Editing a nanobody against a zinc ribbon family protein

The starting design is a 116-residue nanobody, modelled against strands and a helical face of a zinc ribbon family protein from Tissierellia.

Target sequence: MSFFNIYVERENMDFYQPILCSFCGKYGRYEAYIEYHVLRFFCIPLFIVKKKFFAVSTCCNNVYLIKNREKGFMIKRKQGHNVFLLEKDLELLTENDCHGTEAAL

Starting nanobody: EVKLVESGGGLVQPGGSLRLSCAASGSISRFYEMGWYRQTPGKQRDLVADINNGGFTEYGDSVKGRFTISRDNTKNTVYLQMNSLKPEDTAVYYCYGATESDVLYWGQGTQVTVSS

Backbone model:
């Protein structure tokens, strides 16, 4: 469907959580982002299909999906000081997993 | 002001089915997204399913293929069809809605028990 596409915009949510990274073993932090997945017809934005929340670890630049949507919305509303992201809240994304497809998530 | 009301919970045998409903009442807000979380004692709420106002869905891994979420676009009502129920699905199921201003509302919860 070349007439319809999903366009992705990313915004920093000003959330920072110090971590000892279980992936690389170094100190770093999670930085949280929101992605807006917008359905477009040609170049015309129609509506936001999904708001997705991500954390990026600064020590190894891993990208994680924040699966706990309640925590994602709390961060978005600037209530992130009440939020602590656990490993169970996160899913590591890789290119081999094709997590960029909206239907798979 | 806005209130989510769940219904349809209960006791069912393994392999059985239930259909949960959740309707918004009170002052009508447009929910960008509605869905279901579930919680067992001593654990945090886990995603079961959600659906946005465009019909796009997401499912928790443990329920994918067995549960189906649907939404009545005209009434801020969401349904969860639960098939092939297992004892592991026993939990309190909470409806939720997220508004376009990113405010979450939660229902009171409805108990689902899967047991012989």
């Amino acid at each position: 469907m070349s007439f319809f596409n999903i366009y992705v915009e990313r915004e920093n949510m000003d959330f920072y959580q110090p971590i000892l990274c279980s992936f690389c073993g170094k100190y770093g932090r999670y930085e949280a982002y929101i992605e807006y997945h917008v359905l477009r017809f040609f170049c015309i934005p129609l509506f936001i299909v999904k708001k997705k929340f991500f954390a990026v670890s600064t020590c190894c630049n891993n990208v994680y999906l924040i699966k706990n949507r309640e925590k994602g919305f709390m961060i978005k509303r600037k209530q992130g000081h009440n939020v602590f992201l656990l490993e169970k809240d996160l899913e590591l994304l890789t290119e081999n997993d094709c997590h960029g497809t909206e239907a798979a998530l | 002001e806005v209130k989510l009301v769940e219904s349809g919970g209960g006791l069912v045998q393994p392999g059985g089915s239930l259909r949960l409903s959740c309707a918004a009442s009170g002052s009508i807000s447009r929910f960008y997204e509605m869905g279901w979380y579930r919680q067992t004692p001593g654990k945090q709420r886990d995603l079961v399913a959600d659906i946005n106002n465009g019909g796009f869905t997401e499912y928790g891994d443990s329920v994918k293929g067995r549960f189906t979420i649907s939404r009545d676009n005209t009434k801020n009502t969401v349904y969860l069809q639960m098939n092939s129920l297992k004892p592991e699905d026993t939990a309190v199921y909470y409806c939720y809605g997220a508004t376009e201003s990113d405010v979450l509302y939660w229902g009171q919860g409805t108990q689902v028990t899967v047991s012989s």

Residues are numbered sequentially along each chain, without an antibody numbering scheme. Every structure and outcome here comes from computation, and none from an experiment.

The binder's Glu33, Asp50 and Glu58 form salt bridges with target Lys50, and Glu33 also pairs with target Arg69. Nearby, binder Asn52 hydrogen-bonds to the backbone of target Val49, while binder Phe56 covers target Phe47 and Val49. Binder Tyr32 rests on target Lys51. In CDR3, Ala98 and Leu104 meet the target's helical Phe73, with Leu104 also touching target Glu70. Binder Asp102 spans strand and helix: it forms salt bridges with target Lys51 and Lys76, lies against Phe73, Lys76 and Arg77, and makes a backbone hydrogen bond to Arg77.

1. The pair p.Glu33Pro + p.Asp102Trp is predicted to be deleterious. Both acidic side chains, formerly paired with target lysines and arginine, give way to uncharged rings, and the nanobody can no longer be placed reliably. Lost charge pairing is a plausible cause. The starting design remains the incumbent, the best so far.

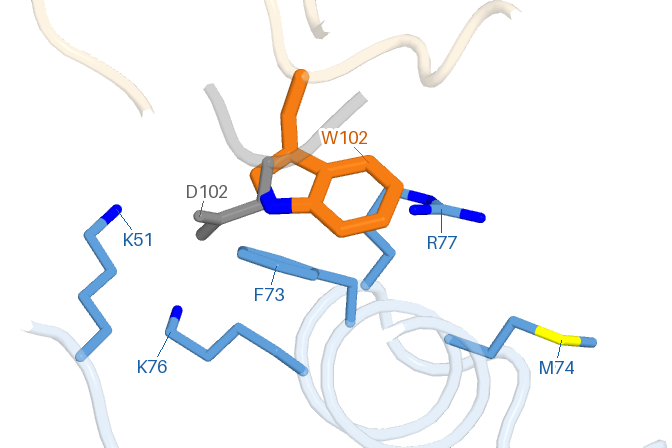
The p.Asp102Trp edit is laid onto the earlier pose near target Lys51, Phe73, Lys76 and Arg77, with the old side chain gray, the new one orange and target residues blue. Each close-up shows one of several predicted models, with close polar atoms joined by dashes; only those that persist from model to model count as bonds in the text.

2. The combination p.Gly54Phe + p.Ala98Val is computed to be strongly favorable. In CDR2, glycine only grazes target Phe47, whereas phenylalanine packs against it. Val98 keeps the contact with target Phe73 using a larger side chain, so both edits may bury more nonpolar surface. Elsewhere, binder Tyr32 and Trp106 gain hydrogen bonds to target Lys51 and Glu70, respectively. Both edits are carried forward.

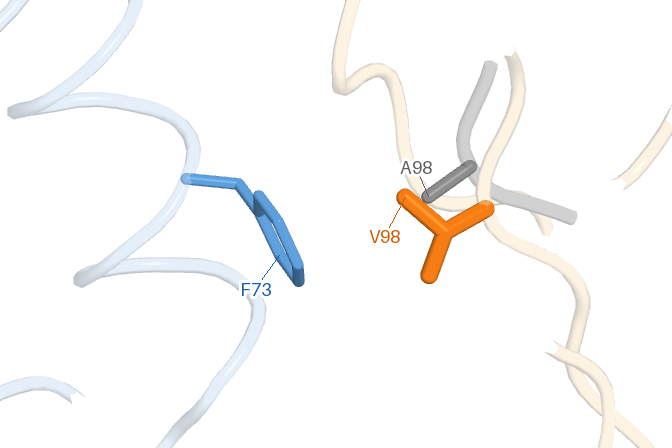
The p.Ala98Val edit is shown beside target Phe73.

3. Together, p.Tyr96Gln + p.Leu104Arg are predicted to be strongly deleterious. In the incumbent's CDR3, Tyr96 brushes target Arg69, and Leu104 lies on target Arg69 and Phe73. The variant has no dependable pose, perhaps because it brings a positive charge to an already basic surface.

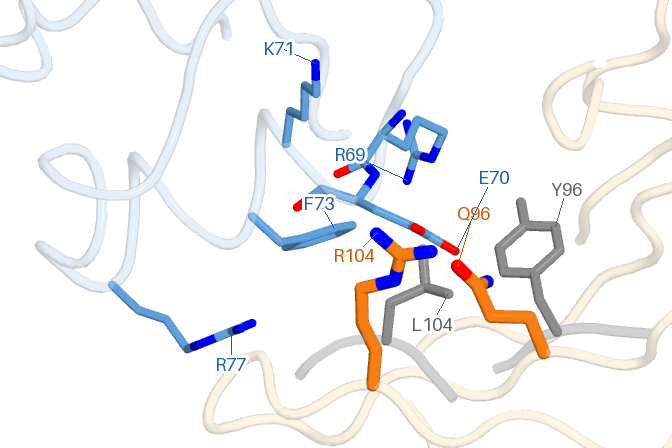
The p.Leu104Arg and p.Tyr96Gln edits appear with target Arg69, Glu70, Phe73 and Arg77.

4. The edits p.Tyr32Phe + p.Val103Trp are predicted to be beneficial. Without its hydroxyl, CDR1 residue 32 gives up the hydrogen bond to target Lys51 but packs more broadly, against Ile48, Lys50 and Lys51. In CDR3, Trp103 keeps valine's contact with target Arg77, offering a flat ring of a kind that suits arginine. Either edit could account for the gain, and both join the incumbent.

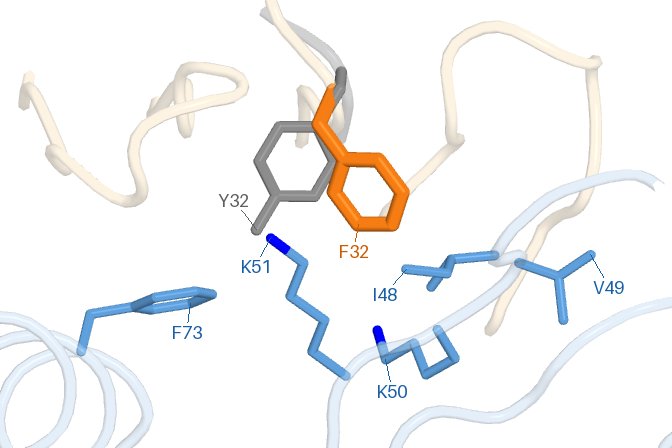
The p.Tyr32Phe edit is drawn among target Ile48, Val49, Lys50 and Lys51.

5. For p.Ser101Tyr + p.Asp102Ile, the computed effect is strongly unfavorable. Binder Ser101 hardly reaches target Arg77, whereas Asp102 holds salt bridges to target Lys51 and Lys76 that isoleucine cannot form. No reliable complex emerges, which could reflect the missing charge, the added bulk or both.

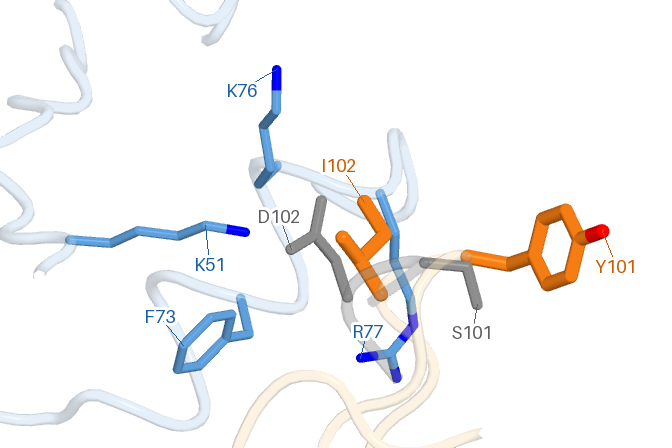
Target Lys51, Phe73, Lys76 and Arg77 accompany p.Asp102Ile and p.Ser101Tyr.

6. The pair p.Glu58Ser + p.Leu104Phe is predicted to be neutral. In CDR2, Ser58 reduces a salt bridge with target Lys50 to a hydrogen bond, and binder Glu33 loses its bridge to that lysine. Meanwhile, Phe104 reaches target Arg69, Glu70 and Phe73, where the incumbent's leucine meets only Phe73, and binder Tyr37 gains hydrogen bonds to the target backbone. Gains and losses may cancel, and the incumbent stays.

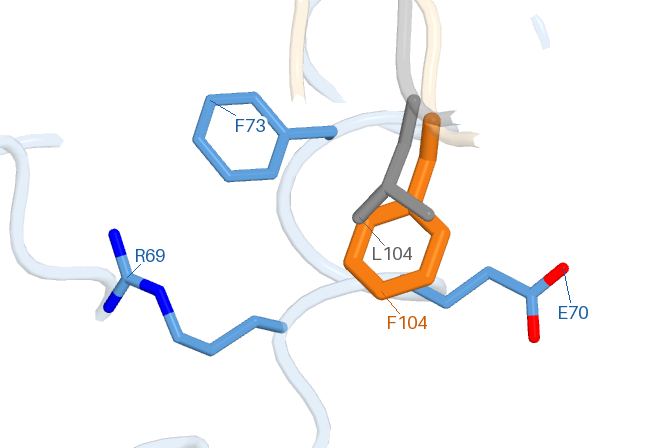
The p.Leu104Phe edit is shown with target Arg69, Glu70 and Phe73.

7. On its own, p.Leu104Lys is computed to be strongly unfavorable. A charged side chain replaces the leucine on target Phe73, and the pose becomes uncertain. As round 3 also suggests, positive charge seems ill suited to this aromatic patch near target Arg69.

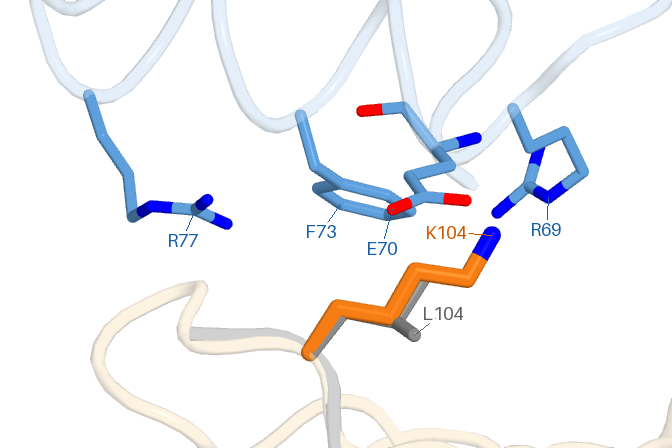
The p.Leu104Lys edit appears beside target Arg69, Glu70, Phe73 and Arg77.

8. The combination p.Glu33Ser + p.Asp102Asn is predicted to be strongly deleterious. Both positions stay polar but lose the charges that pair with target Lys50, Arg69, Lys51 and Lys76, and no convincing placement is found. Polarity alone appears insufficient at one or both sites.

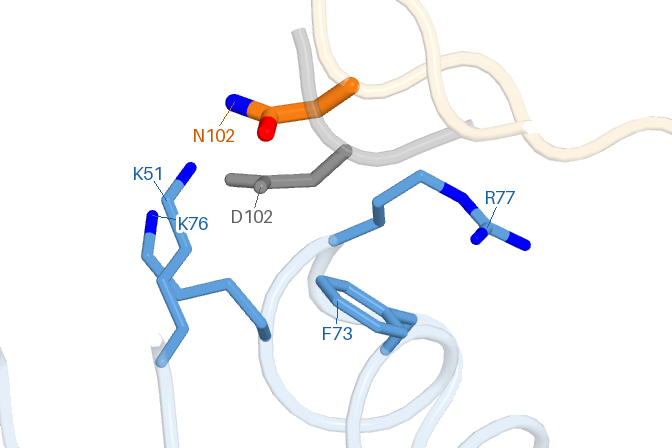
The p.Asp102Asn edit is overlaid on the earlier pose with target Lys51, Phe73, Lys76 and Arg77.

9. With p.Glu33Asp + p.Trp103Tyr, the result is computed to be unfavorable. The shorter Asp33 retains the salt bridge to target Arg69 but loses the one to Lys50, while Tyr103 still lies against target Arg77. Glutamate's reach probably matters, although the smaller ring may also contribute.

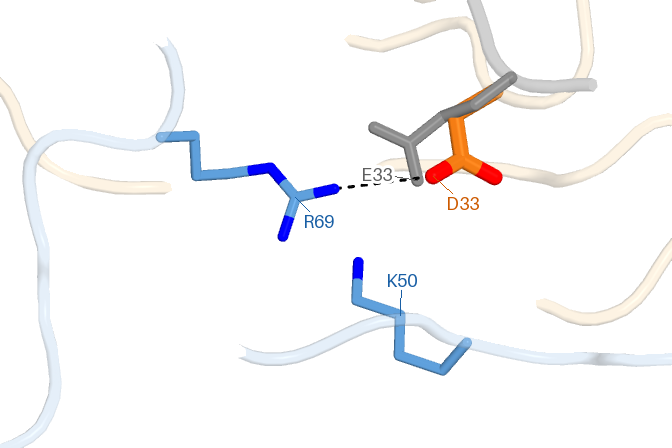
The p.Glu33Asp edit is drawn with target Lys50 and Arg69.

10. The edits p.Val98Thr + p.Asp102Arg are predicted to be strongly deleterious. Threonine puts a hydroxyl where valine touches target Phe73, and arginine reverses the charge facing target Lys51 and Lys76. Either mismatch might explain why the variant cannot be positioned with confidence.

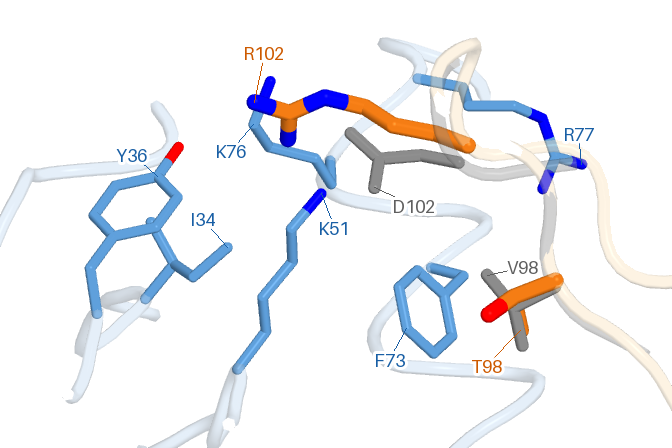
The p.Asp102Arg and p.Val98Thr edits are superimposed on the earlier pose near target Lys51, Phe73, Lys76 and Arg77.

11. The reversion p.Val98Ala is computed to be unfavorable. Both side chains touch target Phe73, so the contacts alone do not explain the difference, though valine may fill the space more snugly. This round isolates Val98 as a contributor to the incumbent.

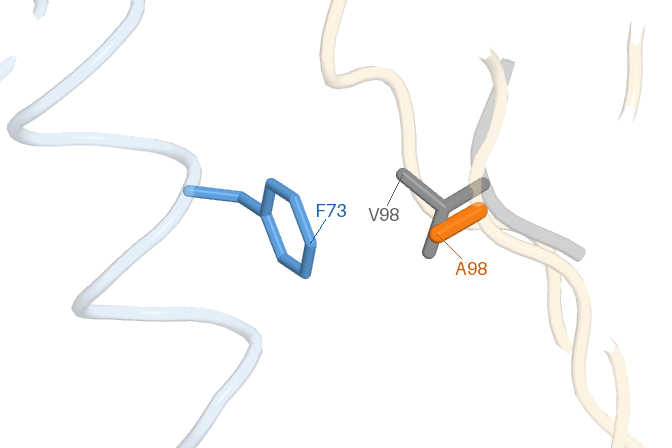
The p.Val98Ala edit is shown next to target Phe73.

12. Together, p.Asp102Ser + p.Trp103Ile are predicted to be strongly deleterious. Ser102 preserves packing with target Phe73 and Arg77 and the backbone hydrogen bond, and Ile103 still meets Arg77. The salt bridges to target Lys51 and Lys76 disappear, making charge the likelier explanation, although the loss of tryptophan cannot be separated from it.

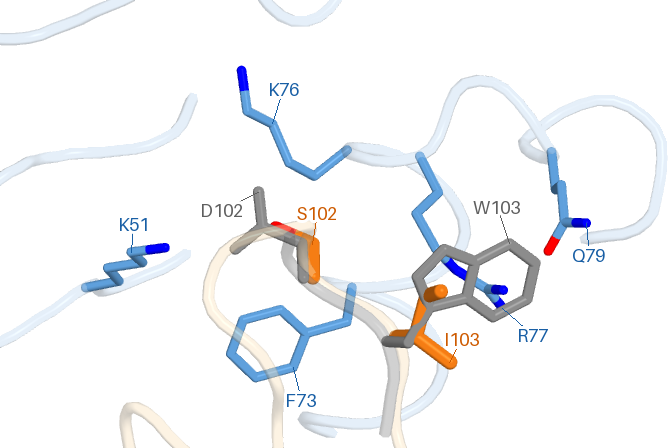
The p.Asp102Ser and p.Trp103Ile edits appear with target Lys51, Phe73, Lys76 and Arg77.

13. The pair p.Asp50Ser + p.Val98Ala is computed to be strongly unfavorable. In CDR2, Ser50 loses the salt bridge to target Lys50 and makes no consistent contact, while binder Phe56 slips off target Phe47. Ala98 still touches target Phe73. Because the drop exceeds that of p.Val98Ala alone, binder Asp50 appears important in itself.

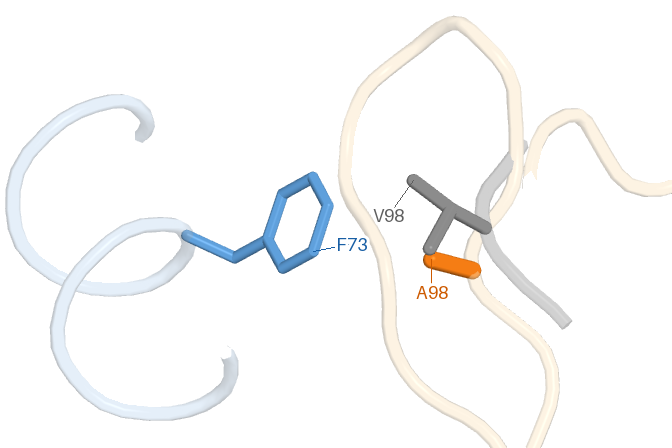
Target Phe73 is drawn alongside p.Val98Ala.

14. The single edit p.Leu104Trp is predicted to be beneficial. Where leucine meets only target Phe73, tryptophan extends across Arg69, Glu70 and Phe73. Its broad, uncharged ring presumably covers the helix well enough to outweigh the lost packing between binder Asp102 and target Lys76, whose salt bridge persists. Trp104 enters the incumbent.

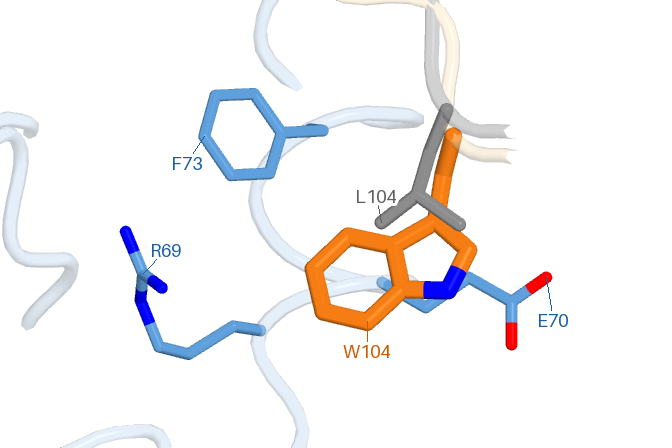
The p.Leu104Trp edit is shown against target Arg69, Glu70 and Phe73.

15. For p.Phe54Leu, the predicted effect is neutral. Leucine maintains the contact with target Phe47, suggesting that a ring is unnecessary here. Binder Phe32 gains contact with target Val49, while binder Phe56 loses contact with Phe47. The incumbent keeps Phe54.

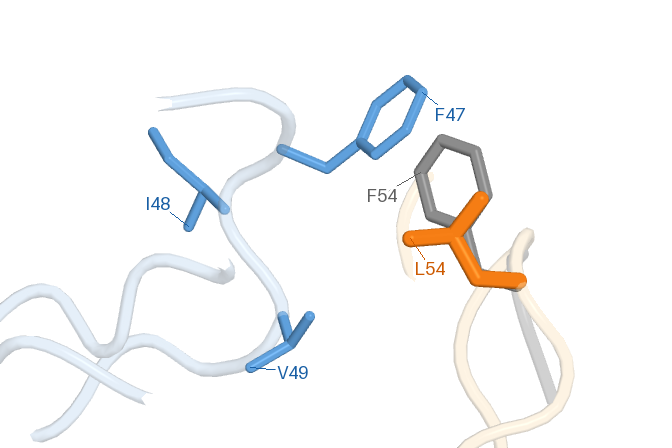
The p.Phe54Leu edit appears with target Phe47, Ile48 and Val49.

16. The combination p.Asp102Glu + p.Trp104Glu is computed to be strongly unfavorable. The acid facing target Lys51 and Lys76 grows longer, and a carboxylate replaces the ring covering target Arg69, Glu70 and Phe73. No trustworthy pose results. Lost packing and repulsion from Glu70 may be responsible, so the tolerance for Glu102 remains unresolved.

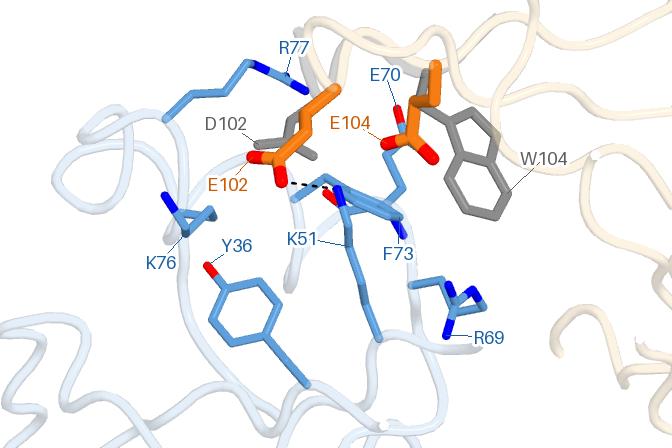
The p.Asp102Glu and p.Trp104Glu edits are drawn with target Lys51, Arg69, Glu70, Phe73 and Lys76.

17. The edit p.Phe54Gln is predicted to be neutral. Glutamine, though polar, also rests against target Phe47, so this position seems to accept varied side chains that reach the ring. The incumbent is unchanged.

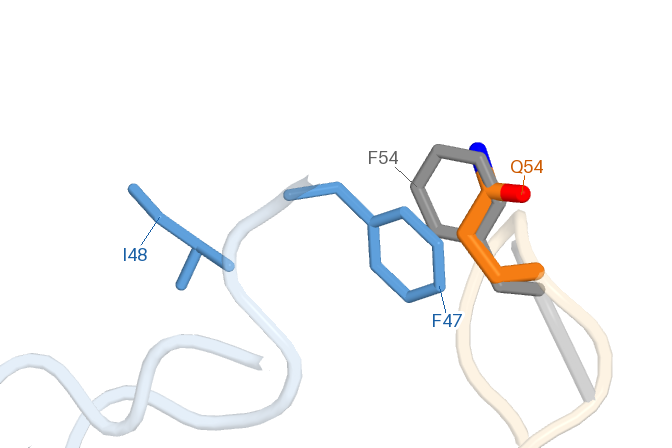
The p.Phe54Gln edit is shown near target Phe47 and Ile48.

18. By itself, p.Phe56Tyr is predicted to be deleterious. Phenylalanine in CDR2 covers target Phe47 and Val49, whereas tyrosine only skims Val49. The added hydroxyl probably fits this nonpolar patch poorly and displaces the ring, and Phe56 is retained.

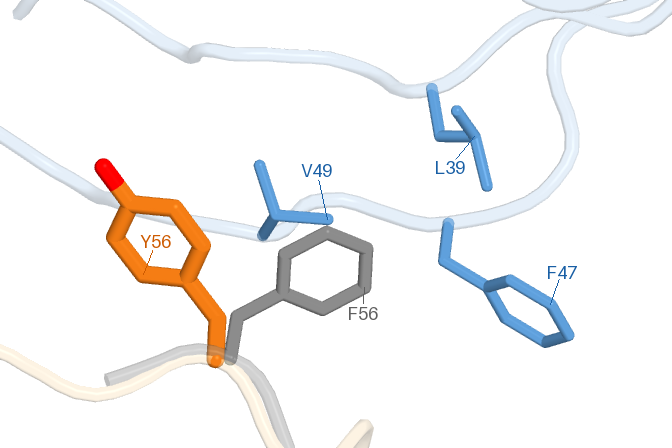
The p.Phe56Tyr edit appears among target Leu39, Phe47 and Val49.

The best design overall is the incumbent from round 14, carrying p.Tyr32Phe + p.Gly54Phe + p.Ala98Val + p.Val103Trp + p.Leu104Trp. This set is computed to be strongly favorable relative to the start, and the interface is predicted with confidence.

Final nanobody: EVKLVESGGGLVQPGGSLRLSCAASGSISRFFEMGWYRQTPGKQRDLVADINNFGFTEYGDSVKGRFTISRDNTKNTVYLQMNSLKPEDTAVYYCYGVTESDWWYWGQGTQVTVSS

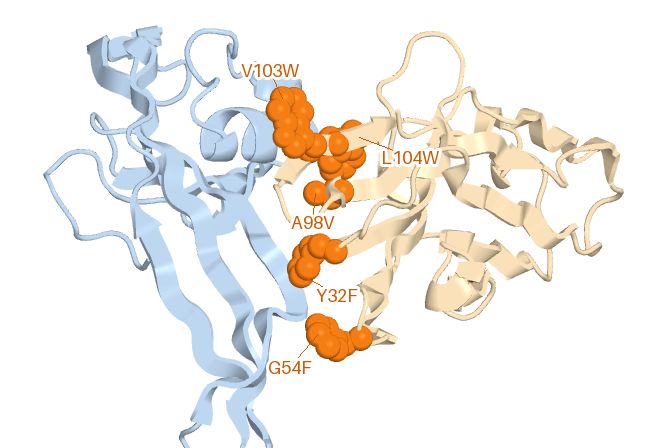
The final complex shows the target in pale blue and the binder in pale orange, with side chains that differ from the start as orange spheres.

The predictions favor a binder that meets this target's basic residues with acids and its nonpolar patches with uncharged side chains. The acids to keep are binder Asp50 against target Lys50, binder Glu33 between target Lys50 and Arg69, and binder Asp102 between target Lys51 and Lys76. Every variant altering one of them fares worse, although each also carries another edit.

Around target Phe73, the predictions favor valine over alanine at binder position 98 and tryptophan over leucine at 104. On the strand, they favor binder Phe56 over target Phe47 and Val49. Binder Phe32 and Trp103 are supported as a pair, while position 54 accepts phenylalanine, leucine or glutamine about equally. The changes they disfavor are neutralizing or reversing the key acids, placing a charge at 104, shrinking Val98 and adding a hydroxyl to Phe56.